A protein surface that mixes greasy side chains with charged ones sets a binder an awkward problem: it has to shield the hydrophobic patches from water while leaving each nearby charge either solvated or paired. Our target, a VRR-NUC domain-containing protein from Micrococcaceae, offers such a site, mostly on helices, and our binder is a nanobody. All structures and outcomes here come from a structure prediction model, so real binding may differ.

The target sequence: MTVKTTKDVHPVLQWDERTFQKMVVDAARLLGYRQIYHTHNSKRSQPGFPDLVLVSTARKRTLFVELKTMTGKVSPYQEEWIGALREAGQEAVILRPSDWRSRRVHAILSGEEVLCA

The starting nanobody: QVQLVESGGGLVQAGDSLRLSCAASGRTESTKFMGWFRQALGKEREFVAVIFWIHDYPYYTDSVKGRFTISRDNAKNTVYLQMNSLKPEDTAVYYCARKDFDTSIDDGLDEDGFYWGQGTQVTVSS

Residues are numbered sequentially along each chain, without an antibody numbering scheme. At the start, binder residues F33, F37, F47, V50 and F52 gather around the target's L30. The nanobody's CDR2 loop lies against target W100, while its K32 and K99 form salt bridges with target D26. Each trial makes one or more swaps in the current lead, the best design so far.

What happens when Y59R puts a positive charge in place of a CDR2 tyrosine? The variant scores far below the starting design. The tyrosine rests against target A27, L31, W100 and H106, and with arginine the model finds no reliable placement for the nanobody. A largely nonpolar hollow probably suits a flat ring better than a charge that is costly to bury.

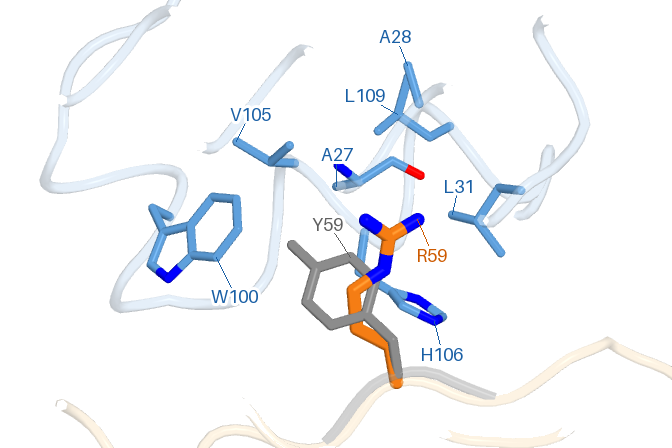
Y59R is overlaid on the earlier pose near target A27, L31, W100 and H106, with the old side chain gray, the new one orange and target residues blue. Only one of the repeated predictions is pictured each time, with dashes for its possible hydrogen bonds; only those that persist from model to model count as bonds in the text.

How does F52L, which trades one hydrophobic side chain for another, fare? It also scores far below the start. Binder F52 spans target M23, L30 and W100, whereas the leucine variant has no trustworthy pose to inspect. Greasiness alone seems insufficient here, and the ring's size or shape may matter.

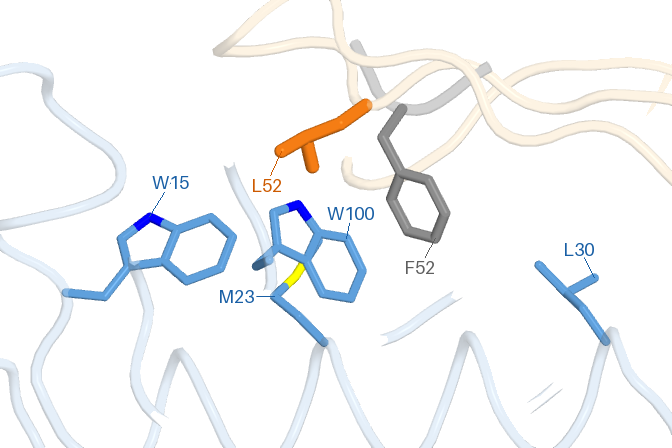
F52L is shown with target W15, M23, L30 and W100.

What about K32L in CDR1? This swap scores far below the starting design. The lysine lies along target M23 and pairs with D26, and without it the docking becomes uncertain. Leucine could in principle touch the methionine, but it has nothing to offer the aspartate, a plausible reason for the drop.

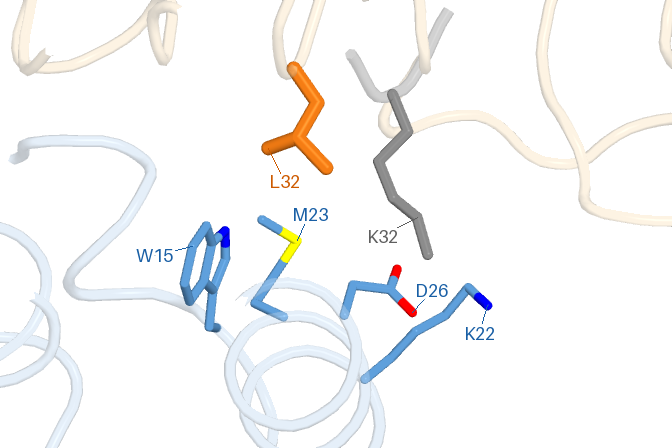
K32L appears beside target K22, M23 and D26.

And if the same position takes an asparagine, K32N? The design scores about level with the start, which remains the current lead. Asparagine keeps the contact with target M23 and replaces the salt bridge to D26 with a hydrogen bond, while binder F101 also settles against M23. Set beside the leucine result, this suggests that polarity matters more here than a full charge.

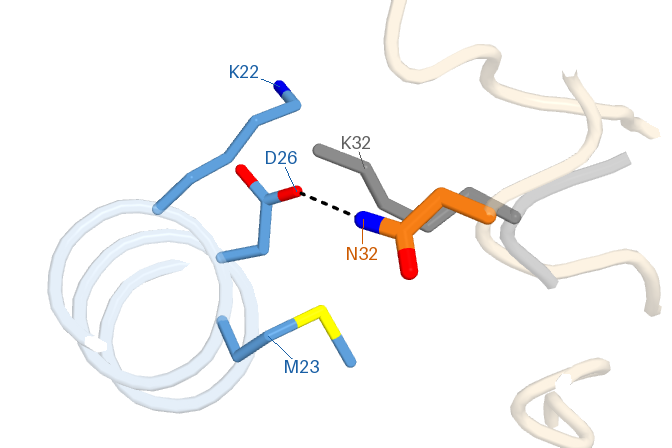
K32N is drawn with target K22, M23 and D26.

What comes of making F52K and Y57L together? The pair scores far below the current lead. Between them, the original rings cover target M23, L30, W100 and R101, and the variant cannot be placed with confidence. A lysine in that hydrophobic patch is a reasonable suspect, given F52L, but the two effects cannot be separated.

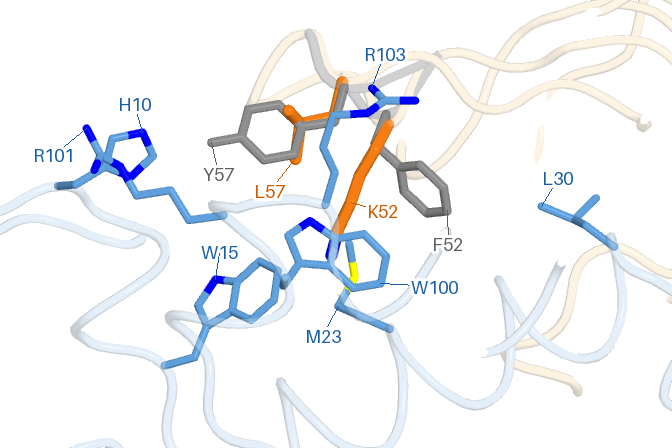
F52K and Y57L are superimposed on the earlier pose among target M23, L30, W100 and R101.

Where does V50M, combined with F101A in CDR3, leave the design? It scores below the current lead. Methionine still touches target L30, and alanine gives up only glancing contacts with target M1 and M23. Elsewhere, binder F52 gains target A27 and binder L109 gains target R29, but the framework's F37 loses L30 and its F47 loses L31. The longer methionine may crowd its neighbours, although F101A could share the blame.

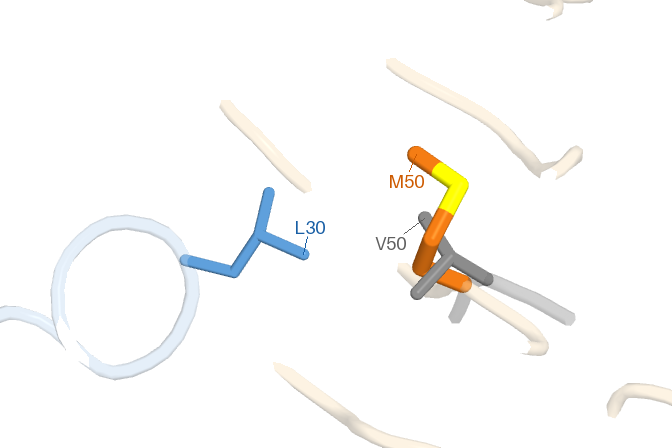
V50M is shown next to target L30.

What does L109F do in the binder's CDR3? It scores above the starting design and becomes the current lead. The leucine has no lasting contact with the target, whereas phenylalanine lies against target R29, and binder F101 now engages target M23. An aromatic face can rest on an arginine's flat tip or its hydrocarbon stem, which may explain the gain.

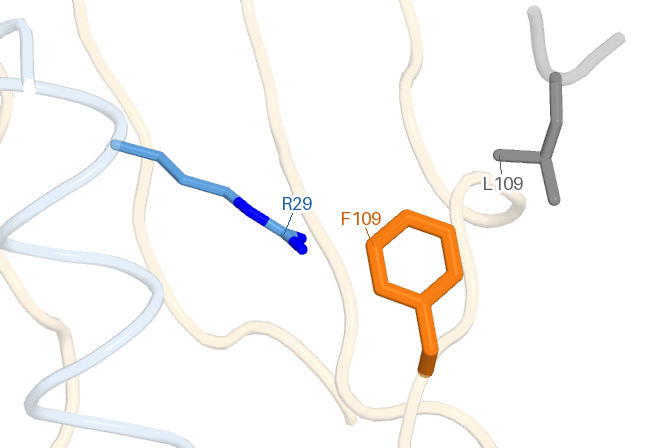
L109F is shown with target R29, with the old binder overlaid on the new pose.

With F109 in place, how do K32L and H55L perform together? They score far below the current lead. In that lead, binder K32 meets target M23 and D26, and binder H55 touches target H10 and V12. The double swap yields no dependable pose. Since K32L alone causes a similar fall in the starting design, this says little about leucine at position 55.

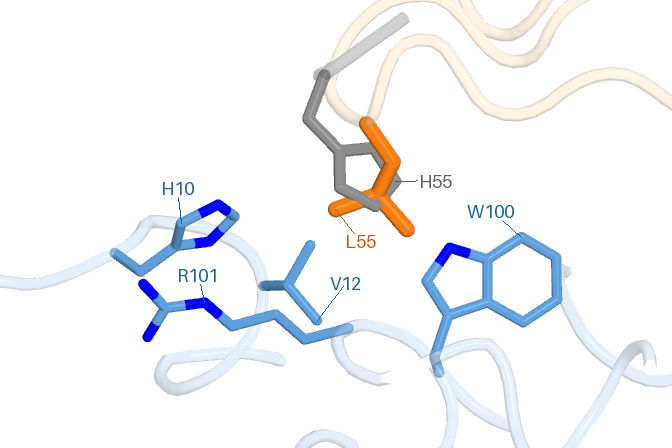
H55L appears among target H10, V12, W100 and R101.

What follows from two methionines in CDR2, I54M and Y57M? The result scores above the current lead, and both swaps carry forward. Position 57 gives up the tyrosine's hydrogen bonds to the backbone of target R101 and R103, but stays against both residues and adds W100. Position 54 lets go of target W15, which binder H55 picks up. The backbone of binder Y60 gains a hydrogen bond to target H106, while binder K99 loses some packing against target D26. Flexible side chains may help the loop settle, though neither swap can claim the credit alone.

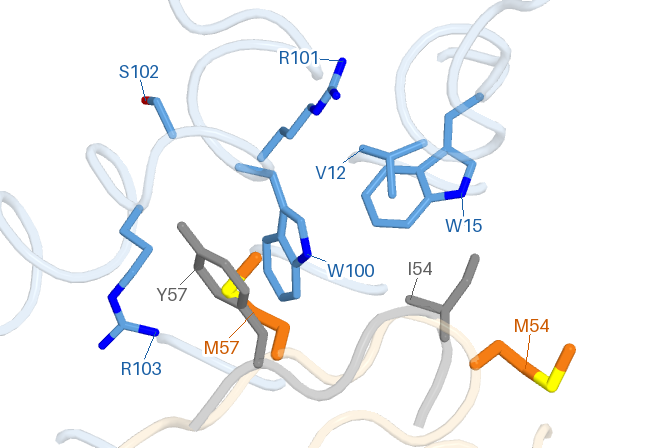
Y57M and I54M are drawn with target V12, W15, W100, R101 and R103.

How does the interface respond to the aromatic pair K32Y and M57F? This combination scores far below the current lead. Tyrosine touches target K22, M23 and D26 and hydrogen bonds to D26, yet the salt bridges from binder K32 and K99 both disappear, and binder F33 comes away from target D26 and L30. Phenylalanine at 57 keeps target W100 and R101 but loses R103. Bulk at position 32 may disturb its neighbours, although either swap could contribute.

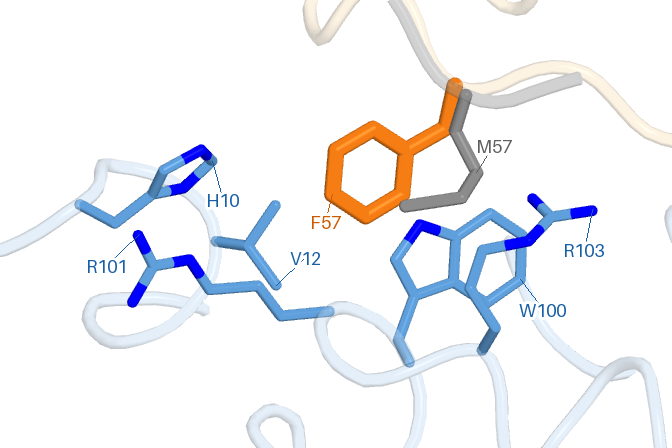
M57F is shown near target W100, R101 and R103.

Does G108D in CDR3 make a difference? It scores about the same as the current lead and is not kept. Glycine only grazes target R29, and aspartate finds no consistent partner. An opposite charge nearby does not guarantee a salt bridge.

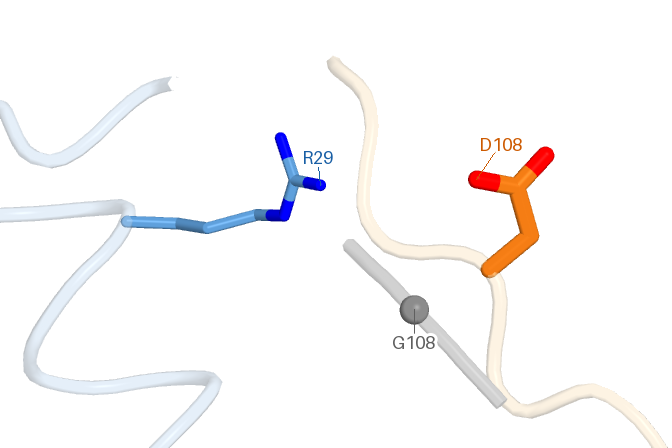
G108D appears alongside target R29.

What about an aspartate in CDR2, through H55D? This design scores above the current lead and replaces it. Histidine touches target V12 and W15, whereas aspartate keeps V12 and forms a hydrogen bond to target W100. Binder M54 takes over W15, and binder Y59 gains a hydrogen bond to the backbone of target H106. A carboxylate is a good acceptor for a donor such as tryptophan's ring NH, so the gain plausibly reflects that bond and the adjustments around it.

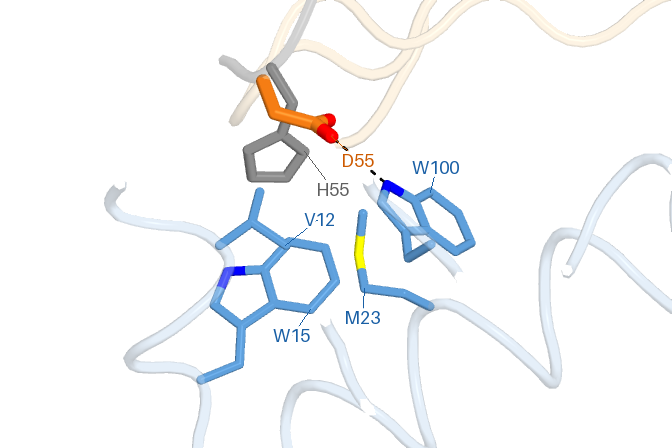
H55D is drawn with target V12, W15, M23 and W100.

How does P58D, further along the loop, compare? It scores roughly even with the current lead, so proline stays. Both residues hydrogen bond to target R103 through their backbone. Aspartate adds a salt bridge to that arginine, but binder Y59 loses its bond to the backbone of target H106. The changes may cancel, or the new ion pair may simply be worth little.

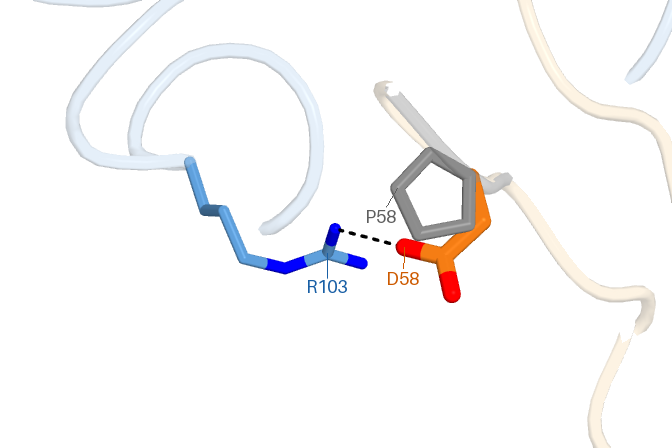
P58D is shown beside target R103.

What is the effect of a ring at position 50, with V50Y? The variant scores far below the current lead. Tyrosine retains target L30 and adds a hydrogen bond to target H106, but the nanobody shifts. Binder F47, M54 and D55 lose target L30, W15 and V12 respectively, and binder D62 moves close to the like-charged target E112. New contacts from binder F52 and D55 to target W15 and H10 apparently do not compensate. As with V50M, there seems to be little room for a larger side chain.

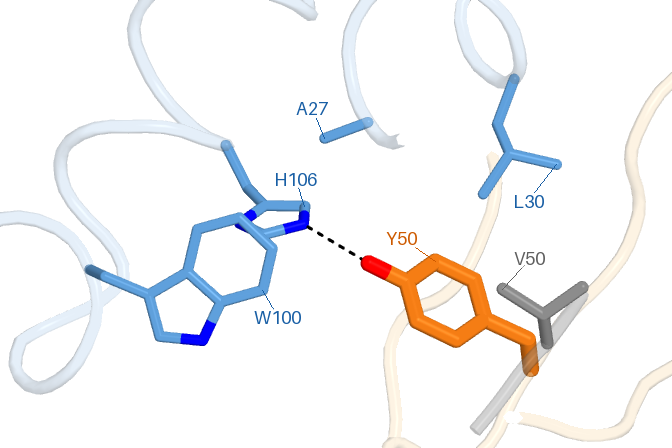
V50Y appears among target A27, L30, W100 and H106.

What happens with two smaller residues, K32T and P58G? Together they score on a par with the current lead, and neither is adopted. Threonine only brushes target D26 where lysine makes a salt bridge, while glycine preserves the backbone hydrogen bond to target R103. Binder F52, M54 and D55 gain contacts with target A27, T19 and W15 respectively, which may offset the lost ion pair.

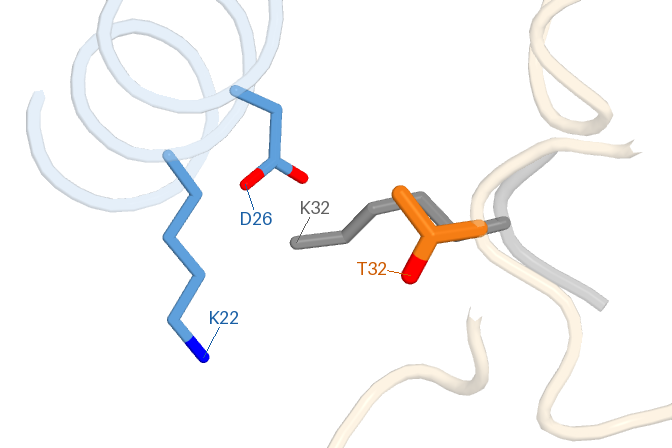
K32T is drawn with target K22 and D26.

The best design overall carries I54M, H55D, Y57M and L109F. It scores far above the start, and its predicted interface is confident. In this complex, binder F109 rests on target I36, while the backbone of binder D110 hydrogen bonds to target R29.

The final sequence: QVQLVESGGGLVQAGDSLRLSCAASGRTESTKFMGWFRQALGKEREFVAVIFWMDDMPYYTDSVKGRFTISRDNAKNTVYLQMNSLKPEDTAVYYCARKDFDTSIDDGFDEDGFYWGQGTQVTVSS

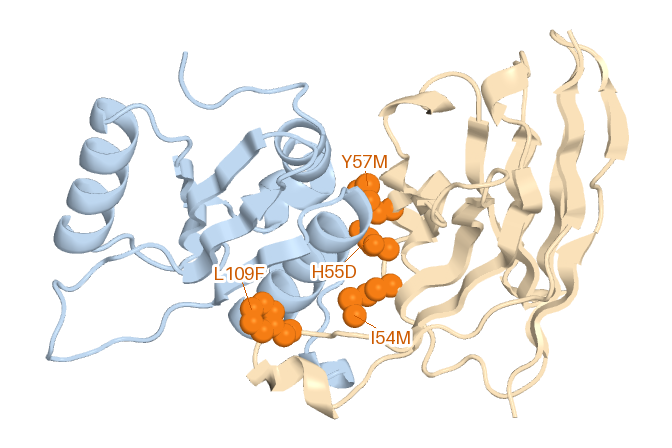
The whole final complex shows the target in pale blue and the binder in pale orange, with side chains that differ from the start as orange spheres.

For this target, the predictions favor a hydrophobic core in which binder F33, F37, F47 and a compact V50 surround target L30, with the rings of F52 and Y59 reaching across to target W100. Beside that core, they favor a small hydrogen bond acceptor at binder position 55, the methionine pair at 54 and 57, and an aromatic ring at 109. Position 32 appears to need a polar side chain without a bulky ring near target D26. Complementary charges complete the modelled interface, pairing binder K99, D106, D62 and K65 with target D26, K22, R59 and E112 respectively.

The predictions disfavor removing the rings at binder positions 52 and 59, enlarging position 50, or placing leucine at 32, and they give no clear reward for extra acids at 58 or 108. A new contact is most likely to help predicted binding when it leaves the packing around target L30 intact.